Biochemist: The target is the OCT domain of the GTPase Obg from Clostridioides difficile, and the binder is a nanobody.

Target sequence: YRPELDIGTEEELSIDIEDGVYVVTGKALRRIMYSVNFDDMESLQYFQKAMESQGVFDRLREMGIEDGDVVKIYELEFEFYN

Starting nanobody: EVQLVESGGGVVQPGGSLRLSCAASGFTFRNANMAWYRQAAGIERELIASILDGRIRLYVDSVKGRFTISRDNSENTMYLQMNSLRAEDTGLYYCARDRDDDSGKFYWGQGTLVTVSS

This is the structural model for those sequences.
């Protein structure tokens, strides 16, 4: 092992496609996911706004996501629509 | 004067299908956060499906693969297609809209009754 060059610790938003599903990871998103209660509409609104602010939806659109495609963010799965 | 009016409930056999409608008025519909809740006897209302900002559709595990939430912005109507219905799906189904004032409160419809019985 060796010390790594650290040029961006909190902004590593990554999106991969696995078995037709858009898999999103990121340090900031992980923290948000652990703080959100998905049985609560107010928490879901916070989650949606956080994803917007992290540029997740813009990145998904750049990758060619279409209506009805599935996105997975850690434990959460949802269907994307424009 | 937000109004939400549910319809489409009824009596159906297990394995059957129903489509619920929520006609909405009095607010900008296209990007509202809206959801379907259900209430079985003696239990608090539970969230079952939601549409966030018109872009995200979420389901609780108990209905995934069986229920589909959707919306038609031209008709200001949200839908819930319910397939493969089970006895435990019996309950009063409400549509809800966030007040968007940070109160944590919702606008509610009157509810439409769904009964799944053999």
């Amino acid at each position: 092992y060796r010390p790594e060059l650290d040029i961006g610790t909190e902004e590593e938003l990554s999106i991969d496609i696995e078995d037709g599903v858009y898999v999103v990871t990121g340090k900031a998103l992980r923290r948000i996911m652990y703080s959100v209660n998905f049985d609560d509409m107010e928490s879901l609104q916070y989650f949606q706004k956080a994803m917007e602010s992290q540029g997740v939806f813009d990145r998904l659109r750049e990758m060619g996501i279409e209506d009805g495609d599935v996105v997975k963010i850690y434990e959460l799965e949802f269907e994307f629509y424009n | 004067e937000v109004q939400l009016v549910e319809s489409g409930g009824g009596v159906v056999q297990p394995g059957g299908s129903l489509r619920l409608s929520c006609a909405a008025s009095g607010f900008t519909f296209r990007n509202a956060n809206m959801a379907w809740y259900r209430q079985a006897a003696g239990i608090e209302r539970e969230l079952i499906a939601s549409i966030l900002d018109g872009r995200i559709r979420l389901y609780v595990d108990s209905v995934k693969g069986r229920f589909t939430i959707s919306r038609d912005n031209s008709e200001n109507t949200m839908y819930l297609q319910m397939n493969s219905l089970r006895a435990e799906d019996t309950g009063l189904y409400y549509c809800a809209r966030d007040r968007d004032d940070d109160s944590g409160k919702f606008y509610w419809g009157q509810g439409t009754l769904v009964t799944v019985s053999s």

Where is the site?

Structural biologist: It spans a helical face, including target M41, L44, Q45 and Q48, and a strand running from L76 to Y81. All structures and binding effects here are computed predictions, not measurements. Numbering is sequential along each chain and follows no antibody scheme.

Biochemist: Call the best design so far the template. After R55D in its CDR2, does binding go down?

Structural biologist: Yes, predicted binding falls sharply. Binder R55 forms a salt bridge with target E52, rests against F57 and Y81, and pairs backbones with Y81. Aspartate may be repelled by E52, but the variant has no reliable pose to confirm that. The template stays.

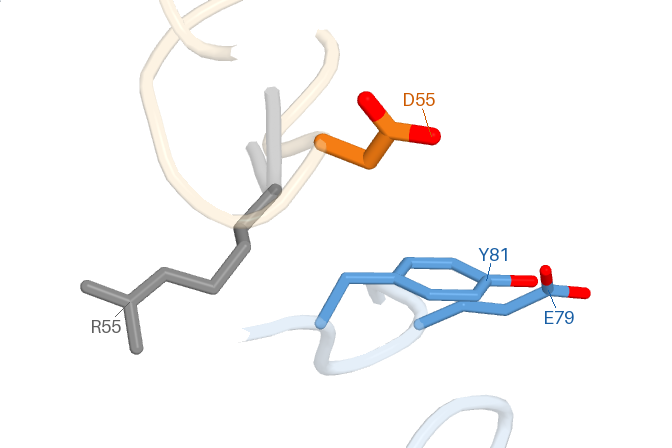
R55D near target E79 and Y81, with the old binder overlaid on the new pose, the old side chain gray, the new orange and target residues blue. Dashes in these pictures mark polar contacts in a single prediction; the text goes by what most predictions agree on, which may be fewer bonds.

Biochemist: Which way do G54S and R55T shift affinity?

Structural biologist: Upward, in the prediction, and this becomes the template. Binder position 54 only grazes target Y81 and N82 either way. Threonine gives up the salt bridge to target E52 but keeps the Y81 backbone bond and lies against F57 and F80, while binder I56 reaches target F47. Removing a positive charge near target R61 may help.

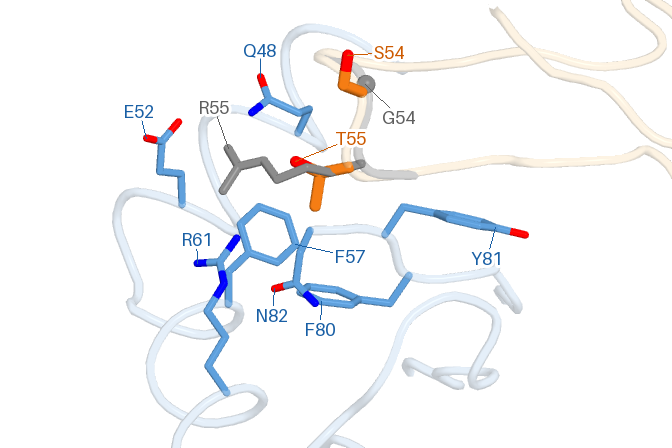
G54S and R55T with target E52, F57, R61, F80, Y81 and N82.

Biochemist: Would T55R bind better or worse than the template?

Structural biologist: Worse, as modelled, so threonine stays. Arginine regains target E52 but sits near R61 again, and the contacts with target F80 and F47 disappear. Since binder S54 is retained, this round isolates position 55: threonine is preferred even without a salt bridge.

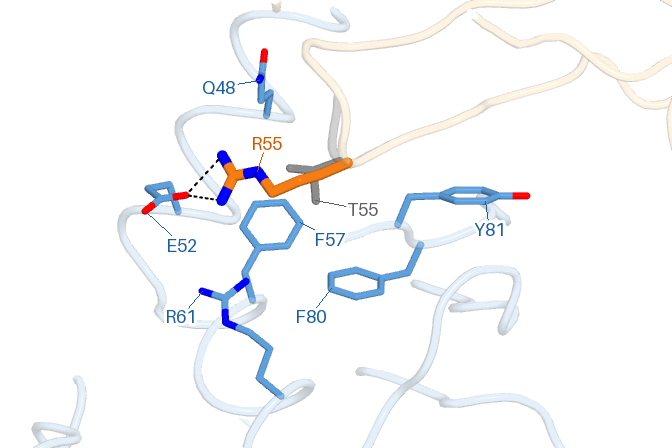
T55R with target E52, F57, R61, F80 and Y81.

Biochemist: After I56L, does binding drop?

Structural biologist: Yes, it is predicted to drop. In CDR2, isoleucine nestles against target F47, Q48, F57 and F78. Leucine keeps the latter two but trades F47 and Q48 for M51. The side chains are equal in size, so branching probably decides the fit. The template keeps I56.

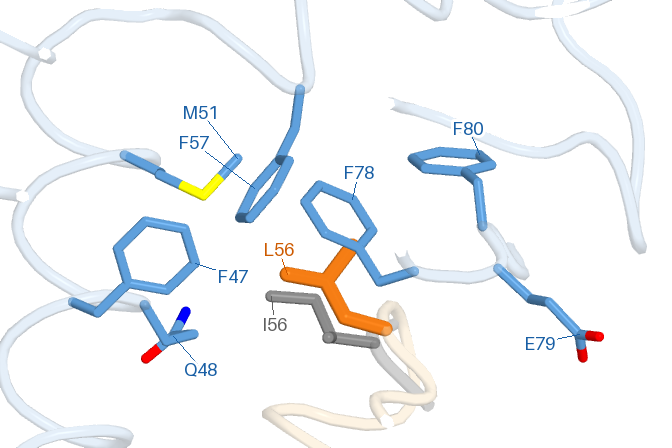
I56L with target F47, Q48, M51, F57 and F78.

Biochemist: Predict the direction for L52F with T55Y.

Structural biologist: Steeply downward in computed affinity, so neither is kept. In CDR2, L52 lies against target L44 and Q48, and T55 against target F57 and F80. Two aromatic rings may crowd this surface, but no dependable pose emerges, and I cannot separate their effects.

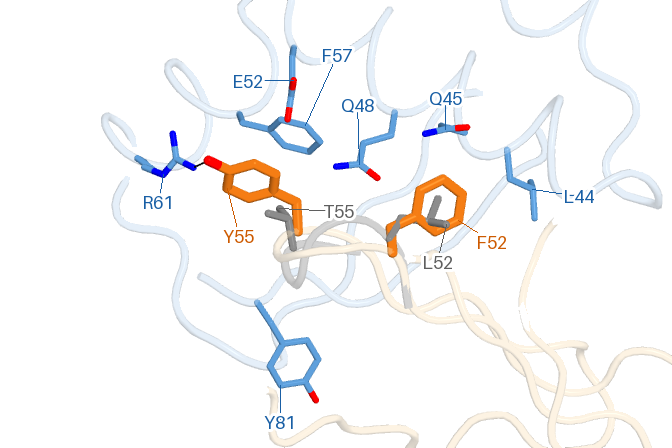
L52F and T55Y with target L44, Q48, F57 and Y81.

Biochemist: Would L58S with D98S bind better or worse?

Structural biologist: Neither; predicted binding is about the same, and the template stands. In CDR2, L58 covers target L44, L76 and F78, whereas serine hardly reaches the strand. In CDR3, S98 keeps contact with target M41 and adds a hydrogen bond to Q45, as does binder N33. Those polar gains might offset the lost hydrophobic packing.

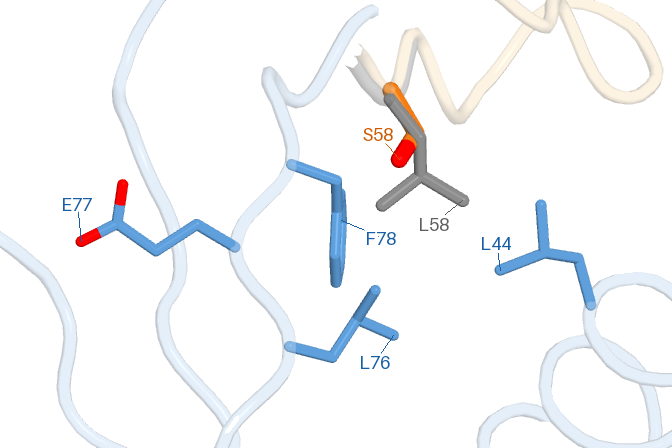
L58S with target L44, L76, E77 and F78.

Biochemist: Does binding go down after L52T and Y59R?

Structural biologist: Yes, though only slightly in the prediction. Both sit in CDR2. T52 still touches target L44 and Q48 and adds a hydrogen bond to Q48. Binder R59 forms a salt bridge with target E79, which tyrosine only brushes. However, binder L58 loses target F78, so the new polar contacts may not repay the lost packing. Neither edit is kept.

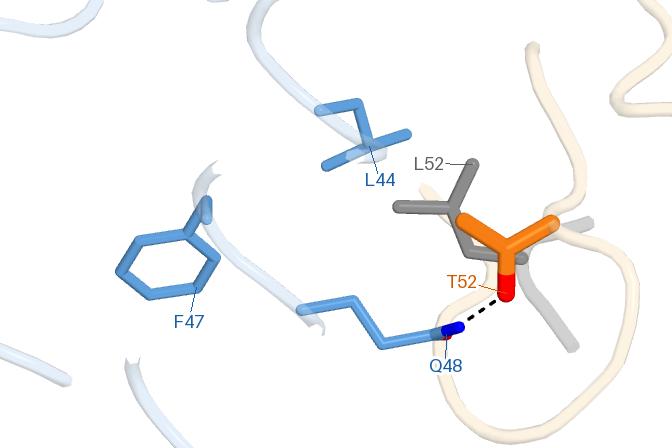
L52T with target L44, F47 and Q48.

Biochemist: Which way does affinity move with T55M and R57D?

Structural biologist: Downward, by a large predicted margin, leaving the template unchanged. Binder T55 and R57 make backbone hydrogen bonds to target Y81 and E79 respectively, and the arginine also leans on Y81. Aspartate could lose that packing and repel E79, or methionine could fit poorly. The variant's pose is too uncertain to tell.

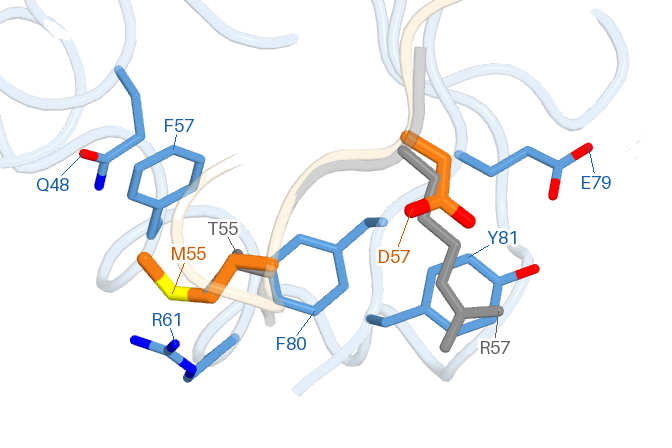
T55M and R57D with target F57, E79, F80 and Y81.

Biochemist: Would N33D with D98L do better or worse than the template?

Structural biologist: About the same, as computed, so the pair is not adopted. In CDR1, N33 only skims target M41 and Q45, while aspartate hydrogen-bonds to Q45. In CDR3, leucine extends the contact with target M41 to Q45. Meanwhile binder A35 loses target M41 and binder T55 loses target F57, so gains and losses may cancel.

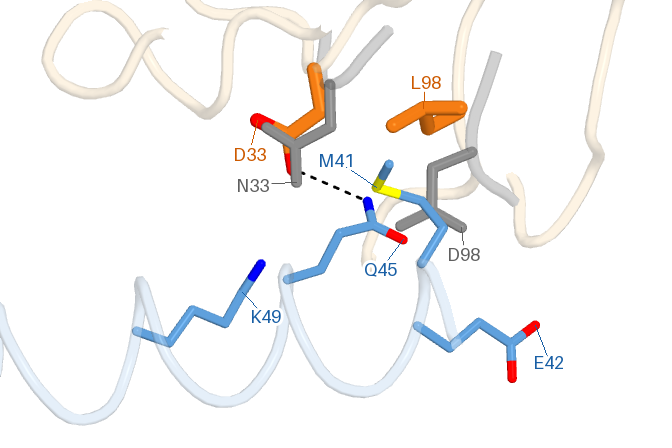
N33D and D98L with target M41, E42, Q45 and K49.

Biochemist: After N33D and F106I, does binding fall?

Structural biologist: Yes, it is expected to fall, and the template stays. Binder D33 again bonds to target Q45. In CDR3, F106 rests on target M41, whereas isoleucine finds no lasting contact. That loss is a plausible cause, although neither edit is tested alone.

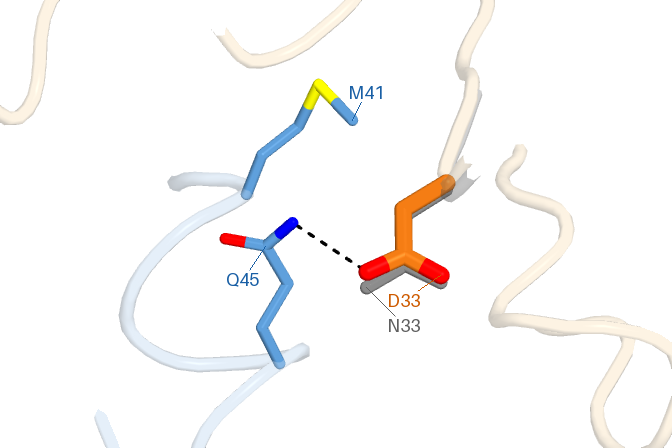
N33D with target M41 and Q45.

Biochemist: Predict the shift for N33M with D53N.

Structural biologist: Downward; modelled affinity drops heavily, and both are discarded. Binder D53 in CDR2 lies near target E52, so removing its charge might seem helpful, while methionine adds bulk where N33 scarcely meets the target. The variant cannot be placed reliably, and the contacts do not explain the drop.

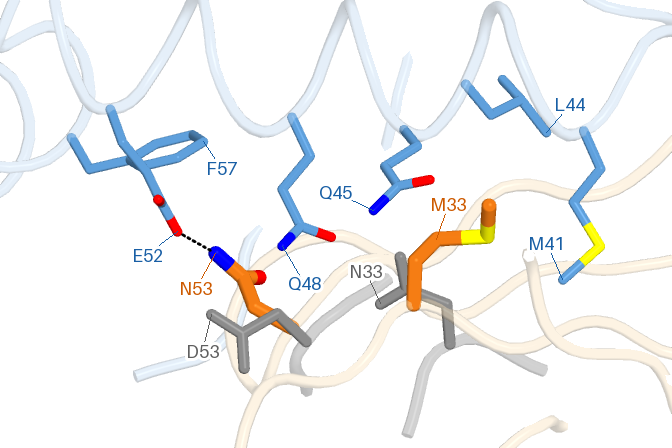
N33M and D53N with target M41, Q45, Q48 and E52.

Biochemist: Would D98L with R99S bind better or worse?

Structural biologist: Far better, by prediction, and this becomes the template. Binder D98 contacts target M41, whereas leucine spreads across M41, E42 and Q45. Binder position 99 exchanges a salt bridge with target E42 for a backbone hydrogen bond to Q45. Hydrophobic cover may suit this helix, but D98L brings no net gain alongside N33D, so the credit belongs to this CDR3 pair together.

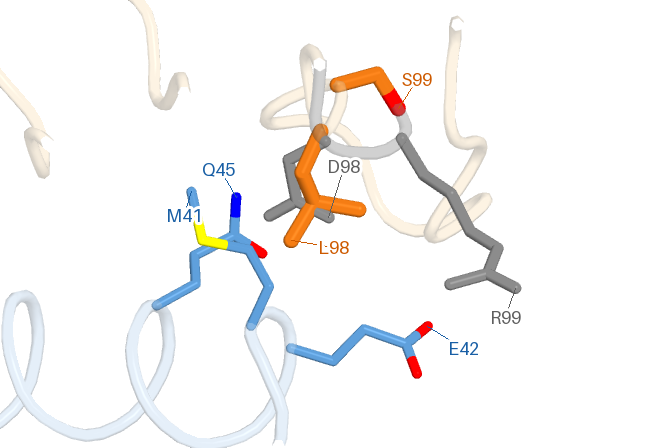
D98L and R99S with target M41, E42 and Q45.

Biochemist: Does binding decline after R57S and S99N?

Structural biologist: Yes, the predicted decline is large, so neither carries forward. In the template, R57 pairs backbones with target E79 and lies on Y81, while binder S99 makes the backbone bond to target Q45. Serine may be too short to cover Y81, or asparagine may disturb CDR3. Without a trustworthy pose, both remain guesses.

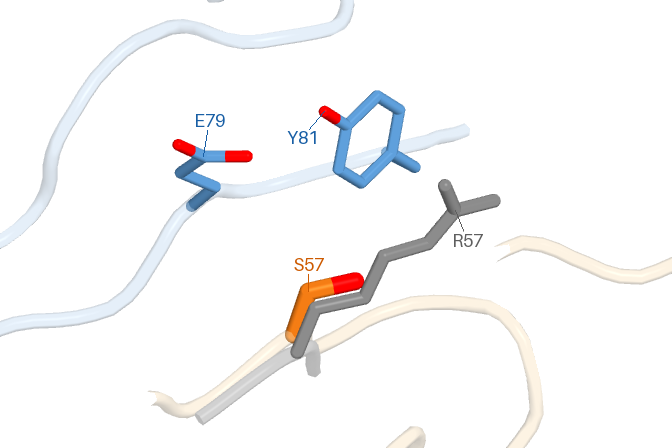
R57S with target E79 and Y81.

Biochemist: In which direction does F106L shift affinity?

Structural biologist: Upward; affinity is predicted to rise, and the edit joins the template. Binder F106 touches target M41 and E42. Leucine keeps M41, which framework Y37 now contacts too, although binder L98 loses target E42 and S99 loses its bond to target Q45. Leucine may allow a closer fit around the methionine. Shape could matter, since isoleucine loses that contact, albeit in a different background.

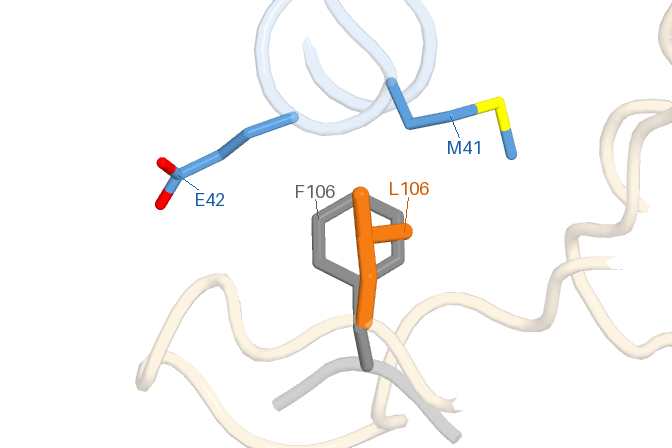
F106L with target M41 and E42.

Biochemist: Which design ranks best overall?

Structural biologist: The one carrying G54S, R55T, D98L, R99S and F106L. It is predicted to bind far better than the start, with a confidently modelled interface.

Final nanobody: EVQLVESGGGVVQPGGSLRLSCAASGFTFRNANMAWYRQAAGIERELIASILDSTIRLYVDSVKGRFTISRDNSENTMYLQMNSLRAEDTGLYYCARLSDDDSGKLYWGQGTLVTVSS

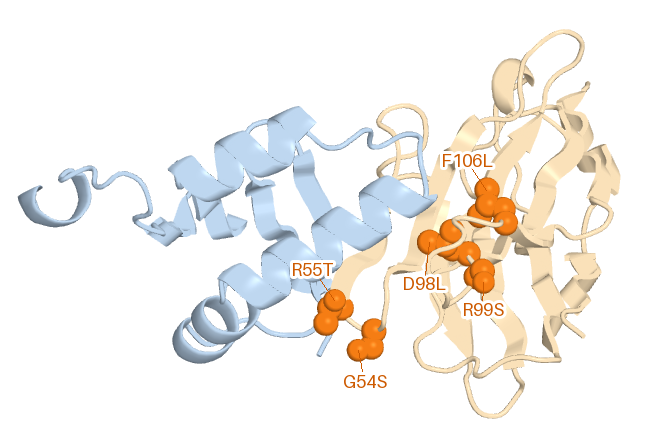
The whole final complex, with the target pale blue, the binder pale orange and side chains that differ from the start as orange spheres.

Biochemist: What does this target want from a binder?

Structural biologist: The predictions favor a CDR2 whose backbone pairs with target E79 and Y81, with compact, neutral threonine at binder position 55 and arginine at 57 lying over Y81. Beside them, binder L52, I56 and L58 supply aliphatic cover for target L44, F47, Q48, F57, L76 and F78. They also favor enclosing target M41 with binder A35, Y37 and leucines at 98 and 106, accompanied by serine at 99.

They disfavor aspartate or arginine at binder position 55 and leucine at 56. Pairs that replace R57, put aromatics at 52 and 55, or combine N33M with D53N fare much worse, though individual blame is unresolved. An extra salt bridge or hydrogen bond is no assurance of better predicted binding here, especially when hydrophobic packing is lost in exchange.